Designing a minibinder against a Brassica GRF-type domain protein

We start with a three-helix minibinder of 69 residues that lays its first and third helices against its target, a GRF-type domain-containing protein from Brassica. The sequence we use may be just one domain of that protein.

Here is the target: MSSSSCVSRNSHKRRLNAERGTPKQCWCGEPCYISTSGTFTNPGRLYYCCGKGYNKRHLFKWADDCLVEEVDDINSLISGMNKDISEFRLNVAQLEKEIEVMKTASEGKGEE

And here is the starting binder: SELRKSILRRLQEDVKIAARHFPGSPNARQFKKDVDELAKVVDADKETFVKALEKTIKSLQAVLALRNQ

Backbone model:
């Protein structure tokens, strides 16, 4: 049980790919906690974990991996917002052209 | 909008993580500054918000670059 924690890290990295975003709760129902790794390979690295236990079936996710996913998610949102801005500008430009056409046609009729 | 406020709340939590993980880092301080400025424009026009958000993501990316040091 206690010796499986090293193997659990490989399982936790795989679970990171299966559950996206900053975790709020372990799938066992316990709230998640943030802690700091003391291992030789990950010294000082923050991670989310479950308070009920440290094994393959409980939450483990590196906090910096959550931030990488955050960047990706927000960049996707930015791309969508920029597309919306571009569509709005095109619609305004088209309406301005339509107004100018109507104005010119009305001015031609009024001269008669 | 609710989307913009949701994005802001996420980034405000991320500032806490960045500051804890990289204490004293100028990059973490700049990221916090950019999130604070983003909060001031959360209700501004969409283009103003998006430009501030782009700046904020660049500073978060700069924080993440510290992982390779």
């Amino acid at each position: 049980m206690s010796s499986s924690s090293c193997v659990s890290r490989n399982s936790h990295k795989r679970r990171l790919n299966a559950e996206r975003g900053t975790p709020k709760q372990c799938w066992c129902g316990e709230p998640c906690y943030i802690s700091t790794s003391g291992t030789f390979t990950n010294p000082g690295r923050l991670y989310y974990c479950c308070g009920k236990g440290y094994n393959k079936r409980h939450l483990f996710k590196w906090a910096d991996d959550c931030l990488v996913e955050e960047v990706d998610d927000i960049n996707s949102l930015i791309s969508g917002m920029n597309k919306d801005i571009s569509e709005f500008r095109l619609n305004v430009a088209q309406l301005e052209k339509e107004i100018e056409v109507m104005k010119t046609a009305s001015e031609g009729k009024g001269e008669e | 909008s609710e989307l913009r406020k949701s994005i802001l709340r996420r980034l405000q939590e991320d500032v806490k993580i960045a500051a804890r993980h990289f204490p004293g880092s100028p990059n973490a301080r700049q990221f916090k500054k950019d999130v604070d400025e983003l909060a001031k424009v959360v209700d501004a026009d969409k283009e103003t918000f998006v430009k501030a958000l782009e700046k904020t993501i660049k500073s978060l990316q700069a924080v993440l670059a510290l992982r390779n040091q």

Most of the site is a helical stretch of the target. The binder's L11, L53 and I57 meet target I74, while its L60 and L64 lie farther along, against target V71, L67 and V68. Salt bridges border this hydrophobic strip, and binder R20 and H21 reach over to L46 on a target strand.

Everything we see comes from computed structures, so the effects on binding are estimates that no experiment has checked. Each round edits the best design so far, which we call the parent.

We begin with A18->L, in the binder's first helix, where the alanine has no steady contact with the target. Predicted binding is greatly reduced. The variant cannot be placed on the target with confidence, so there are no new contacts to read. Leucine may be too bulky here, but that is a guess. We keep the alanine.

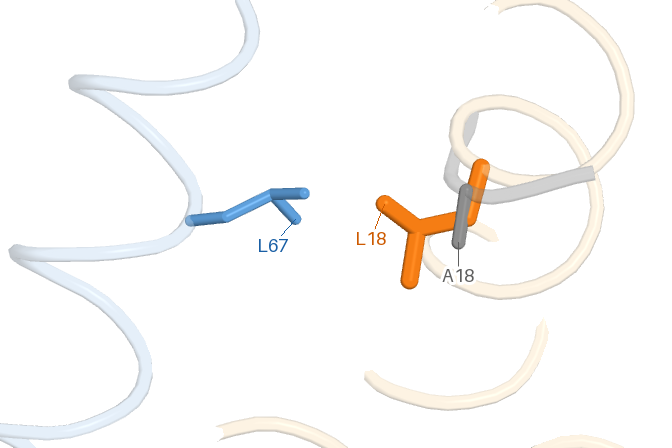
A18->L near target L67, with the variant laid onto the parent's pose, the old side chain in gray, the new one in orange and the target in blue. Dashes in these pictures mark polar contacts in a single prediction; some don't hold up in repeat predictions, and the text doesn't count them.

Round two is R20->K, exchanging one positive side chain for another where the arginine rests on target L46. This is a far poorer predicted binder. Again the model settles on no reliable arrangement, and the contacts do not explain so large an effect from so mild an edit. The starting design remains the parent.

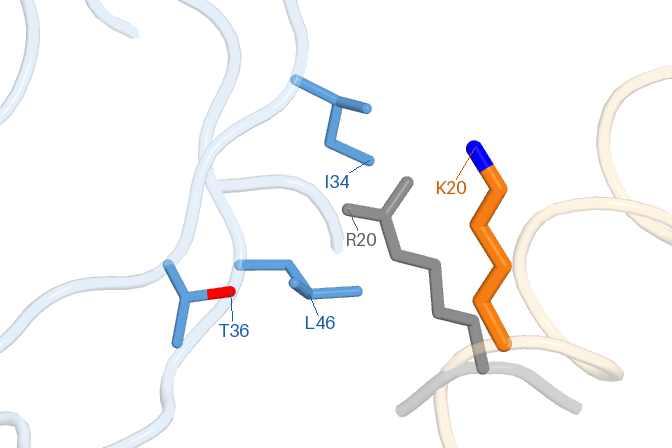
R20->K beside target I34, T36 and L46.

Now we cross to the binder's third helix for K46->Q. The lysine forms a salt bridge with target D84 and leans on I85. Predicted binding improves. Glutamine gives up the salt bridge but lies against both M81 and I85 of the target, suggesting that a neutral side chain suits this hydrophobic patch, and that an exposed charge pair is affordable to lose. We carry Q46 forward.

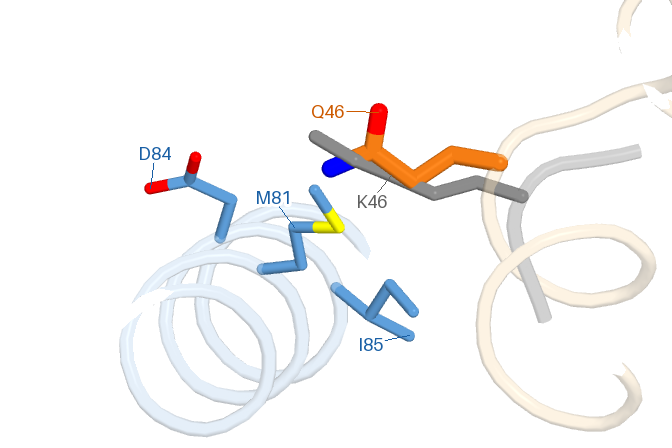
K46->Q with target M81, D84 and I85.

Next comes D14->H in the first helix. The aspartate touches target L67 and E70, which puts two negative charges close together. The variant is a much poorer predicted binder, with no trustworthy pose. Removing a possible repulsion is evidently not enough. Perhaps the ring fits badly where the short aspartate sits, though we cannot see that directly. D14 stays.

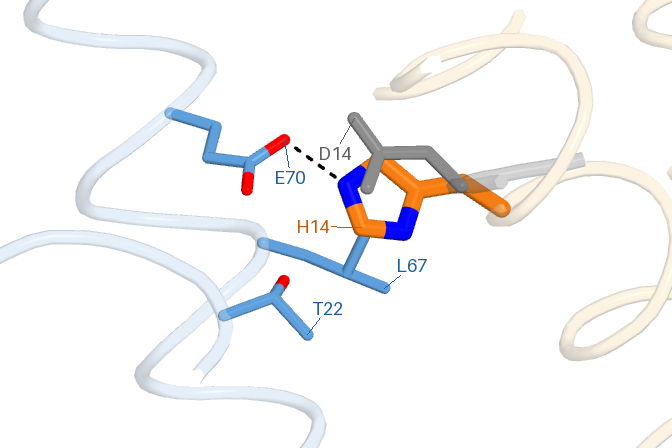
D14->H with target T22, L67 and E70.

Near the binder's amino terminus we try L3->R, replacing a leucine that only grazes target L77 and M81. Predicted binding falls sharply, and the binder's position becomes uncertain. A charge may be unwelcome beside those hydrophobic residues, or the leucine may help hold the binder's helices together. Either way, the edit is dropped.

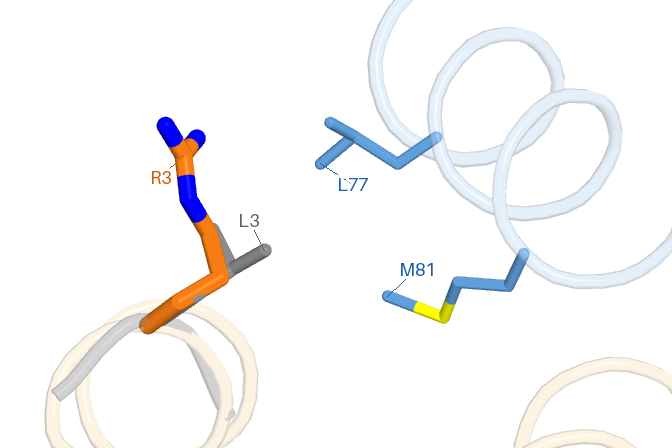
L3->R near target L77 and M81, with the variant laid onto the parent's pose.

Round six is H21->N, at the far end of the first helix, where the histidine lies against target R45 and L46. We get a better predicted binder. Asparagine still touches target L46 and now hydrogen-bonds to its backbone. An amide is a natural partner for an available backbone group on a strand, which probably explains the gain. This becomes the parent.

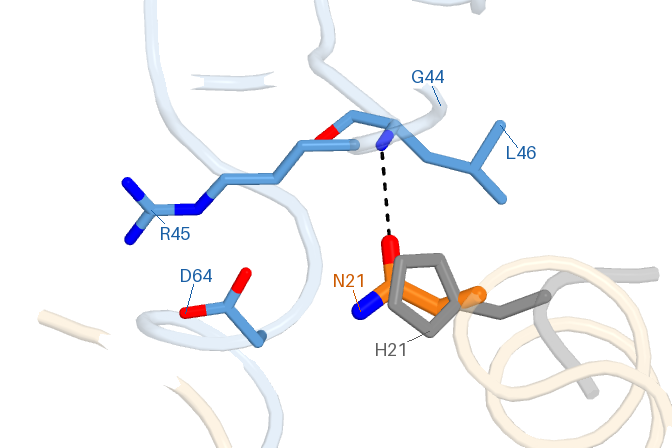
H21->N with target G44, R45, L46 and D64.

At the same position, N21->Q lengthens by one carbon the side chain that touches target L46 and bonds to its backbone. Predicted binding is improved again. Glutamine keeps that bond, adds a hydrogen bond to target D64, and packs against R45, L46 and D64. Binder I17 also comes to rest on target L46. The extra reach seems to let one residue link the target's strand to its helix. Q21 joins Q46 in the parent.

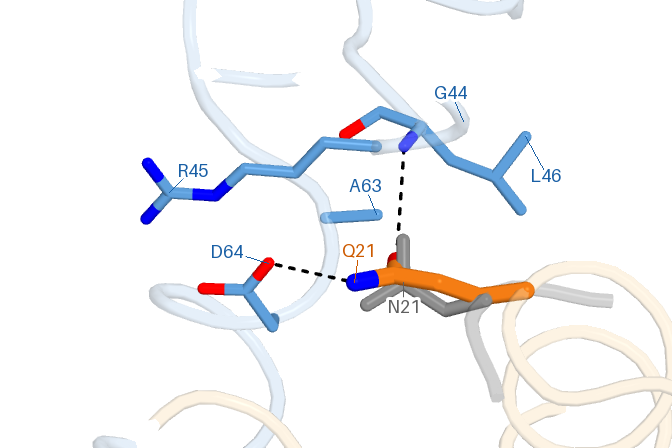
N21->Q with target G44, R45, L46, A63 and D64.

In the middle of the third helix we have L53->W, where the leucine sits on target I74 and I78. The result is a poorer predicted binder. Tryptophan keeps those partners and hydrogen-bonds to target N75, and some contacts appear elsewhere, including a bond from binder Q46 to target N82. But binder E47 loses its salt bridge to target R89, and binder V50 and E54 come off target M81 and I78. The big ring probably shifts the helix, costing more than it gains. Leucine stays.

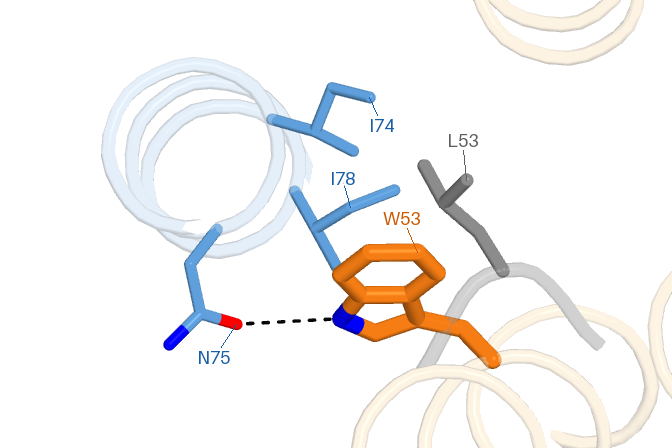
L53->W with target I74, N75 and I78.

Round nine, K58->A, trims a third-helix lysine that has no lasting contact with the target. Predicted binding is essentially unchanged. Alanine makes no steady contact either, as we might expect for a position outside the interface, and we keep the parent.

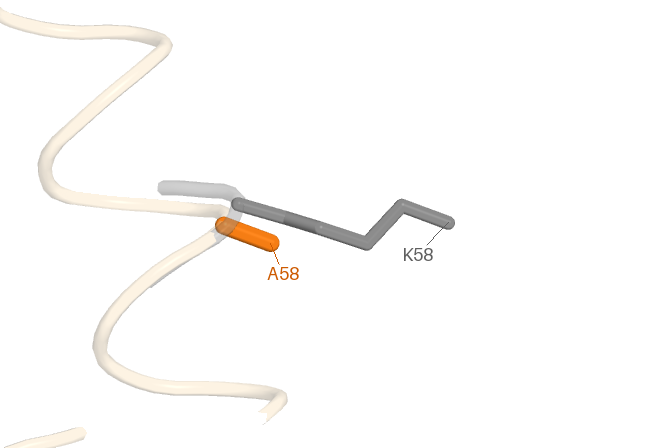
K58->A, with no target residue close enough to draw.

Then we have L64->P, late in the third helix, where the leucine fits against target D64, L67 and V68. Here predicted binding is reduced. Proline retains only target V68, and binder R67 loses its salt bridge to target D65. Proline has less reach and cannot donate a backbone hydrogen bond, so it likely both thins the packing and disturbs the helix. We leave it behind.

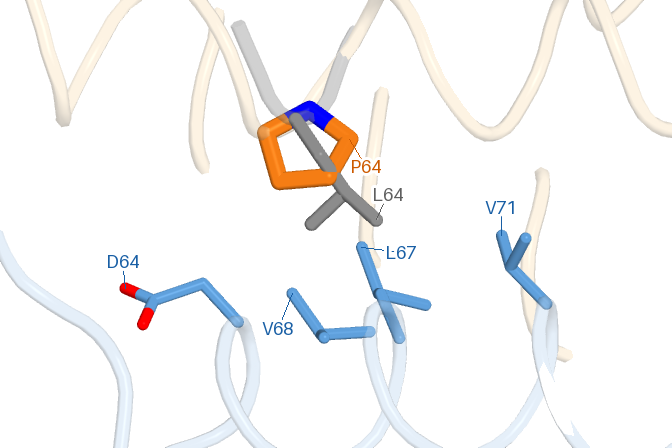
L64->P with target D64, L67, V68 and V71.

D45->E lies in the binder loop before the third helix, and the aspartate does not steadily engage the target. The variant is about as good a predicted binder as its parent. Glutamate carries the same charge and finds no regular partner despite its length, so D45 is retained.

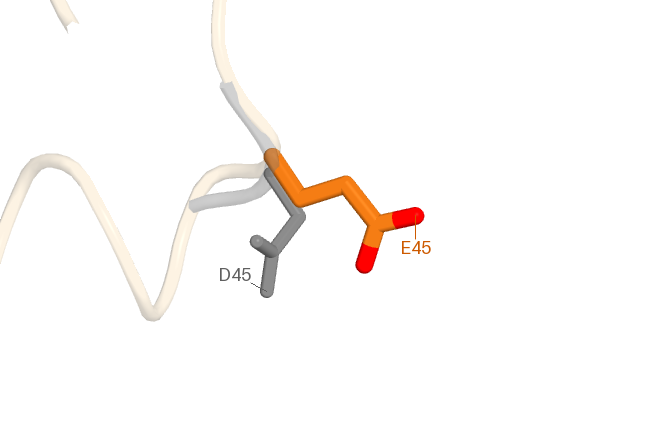
D45->E, with no target residue near enough to show.

Round twelve is R67->Y, near the binder's carboxyl terminus. The arginine packs against target D64 and forms salt bridges with D64 and D65, although it is also near the positive target R45. This one is a poorer predicted binder. The whole pose changes, and the tyrosine lands on target M81, D84, I85 and F88, hydrogen-bonding to D84. That suggests the arginine's grip on the acidic patch helps set the binder's orientation. We keep R67.

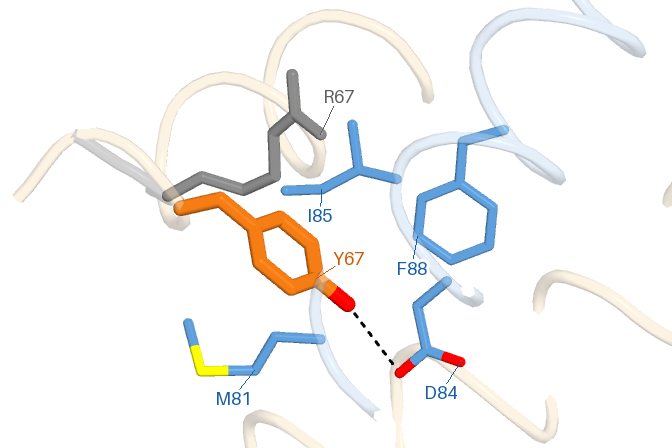
R67->Y with target M81, D84, I85 and F88, with the parent binder laid onto the new pose.

We turn to the binder's second helix with A28->V, where the alanine has no regular target partner. Predicted binding stays about level. Valine has none either, so its extra bulk seems to be tolerated without being useful. The parent stands.

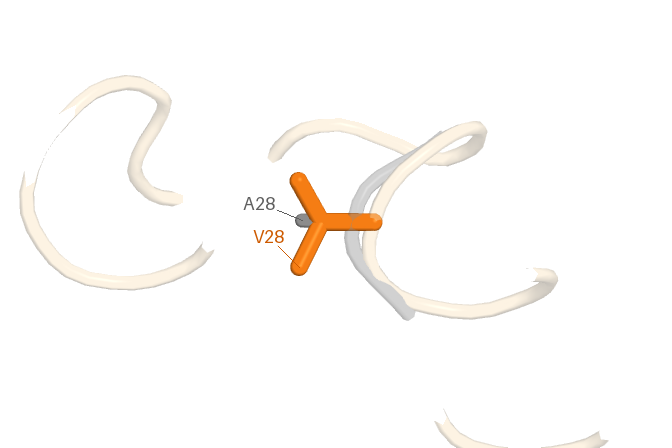
A28->V, with no target residue within drawing range.

Now R20->K comes up again, this time in a parent carrying Q21 and Q46, with the arginine still on target L46. Predicted binding hardly changes, and lysine rests on the same leucine. Compare that with the large loss in round two. The improved interface may absorb an edit that the starting one could not, though the contacts do not settle this. An edit's effect can depend on the design around it. R20 remains.

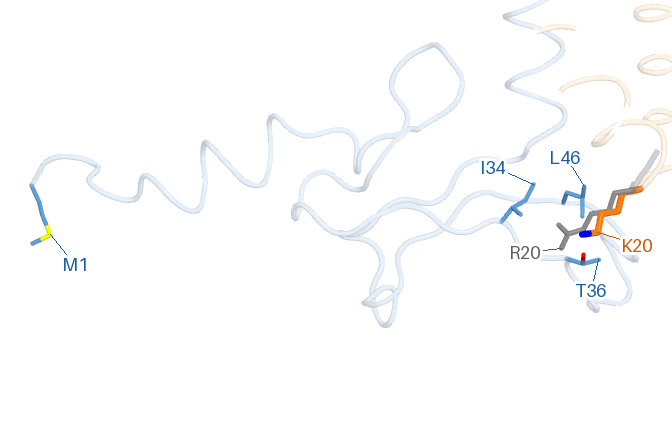
R20->K with target M1, I34, T36 and L46.

Back on the third helix, Q61->V replaces a glutamine that touches target V71. The variant is neither a better nor a poorer predicted binder. Valine meets the same residue, so this contact apparently does not need the amide, and gains nothing from being more hydrophobic. We stay with glutamine.

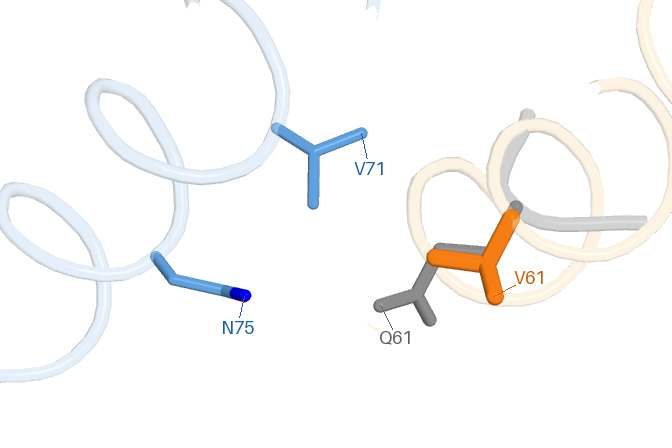
Q61->V with target V71 and N75.

In round sixteen, R20->N puts a short, neutral side chain in place of the arginine lying on target L46. Predicted binding is much the same. Asparagine only brushes that leucine, while binder I17 picks up target L67. In this parent, close packing at position 20 looks dispensable, and the edit is not adopted.

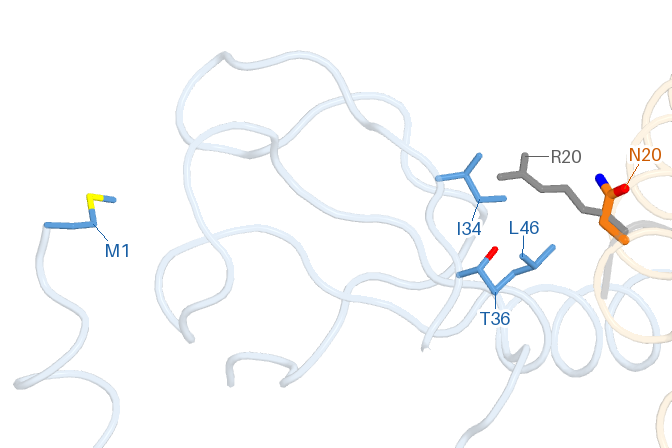
R20->N with target M1, I34, T36 and L46.

R20->Q offers a longer amide in place of that same arginine against target L46. Predicted binding shows no real change. Glutamine maintains the contact, presumably through its carbon chain, which needs no positive charge. The parent is retained.

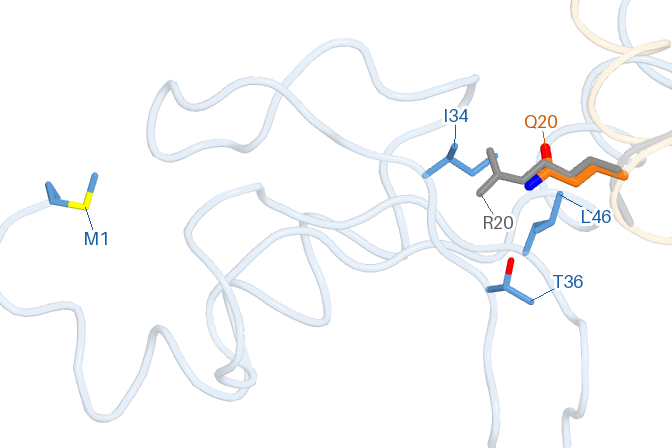
R20->Q with target M1, I34, T36 and L46.

Next is L60->H in the third helix, where the leucine packs against target V71. Predicted binding goes down. Histidine touches target L67 as well as V71, and binder I17 and I57 gain target L67 and I78 respectively, while binder L64 slips off target D64. A polar ring is probably a worse match for this hydrophobic surface, even with the added contacts. We keep the leucine.

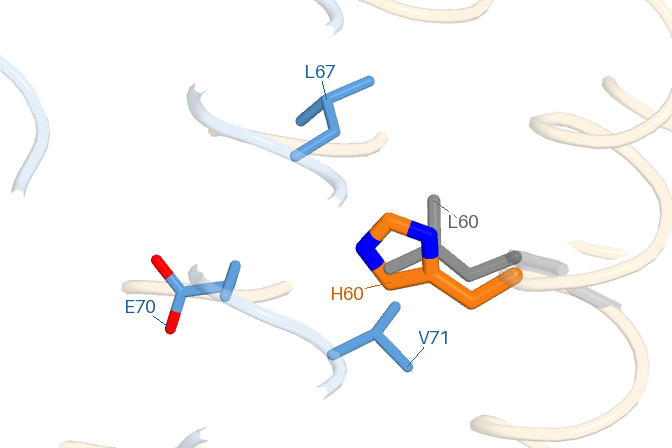
L60->H with target L67, E70 and V71.

With R20->E we reverse the charge of the binder side chain resting on target L46. Predicted binding is once more about unchanged. Glutamate lies on the leucine too, so charge seems to matter little here in this parent, and the arginine stays.

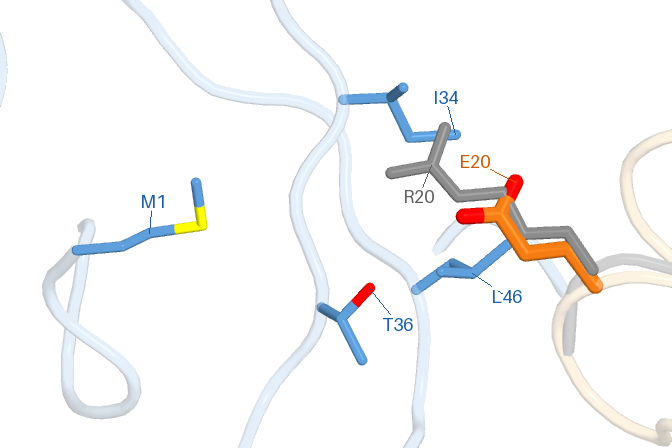
R20->E with target M1, I34, T36 and L46.

The best design overall is therefore the one from round seven. It differs from the start by H21->Q/K46->Q, is a far better predicted binder, and has a confidently modeled interface.

Its sequence is: SELRKSILRRLQEDVKIAARQFPGSPNARQFKKDVDELAKVVDADQETFVKALEKTIKSLQAVLALRNQ

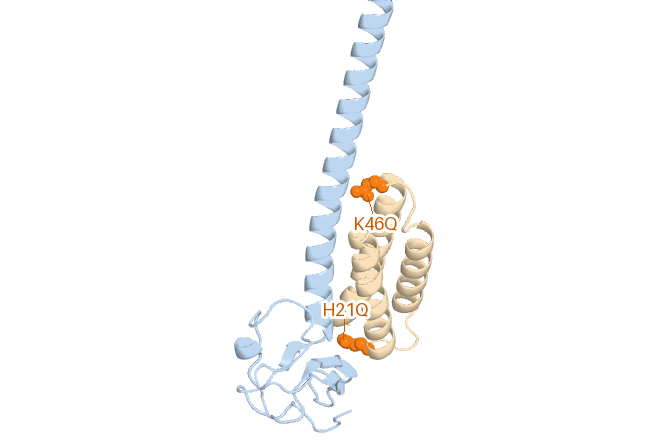
The final complex, with the target in pale blue, the binder in pale orange and the side chains that differ from the start as orange spheres.

So what does this target want? The predictions favor a hydrophobic face along the target helix, from L67 to I85. Binder L53, L60 and L64 are central, each doing better as leucine than as the replacement tried. Binder I7, L11, F49, V50 and I57 complete that face, though they were never edited.

At the ends, the predictions favor neutral amides and a well-placed positive charge. Glutamine at binder position 21 bonds to both the target L46 backbone and target D64, and glutamine at binder position 46 covers target M81 and I85. Binder R67 pairs with target D64 and D65. The salt bridges from binder R10 to target E70 and D73, and from binder E47 to target R89, are also present, but were not tested directly.

The predictions argue against tryptophan at binder position 53, histidine at 60, proline at 64 and tyrosine at 67. Leucine at 18, histidine at 14 and arginine at 3 fare much worse still, although we see them only in earlier parents. With both glutamines in place, binder position 20 accepts varied polar side chains, and the edits at 28, 45, 58 and 61 make little difference. Throughout, the predictions favor side chains that suit their patch of the target while leaving neighboring contacts intact.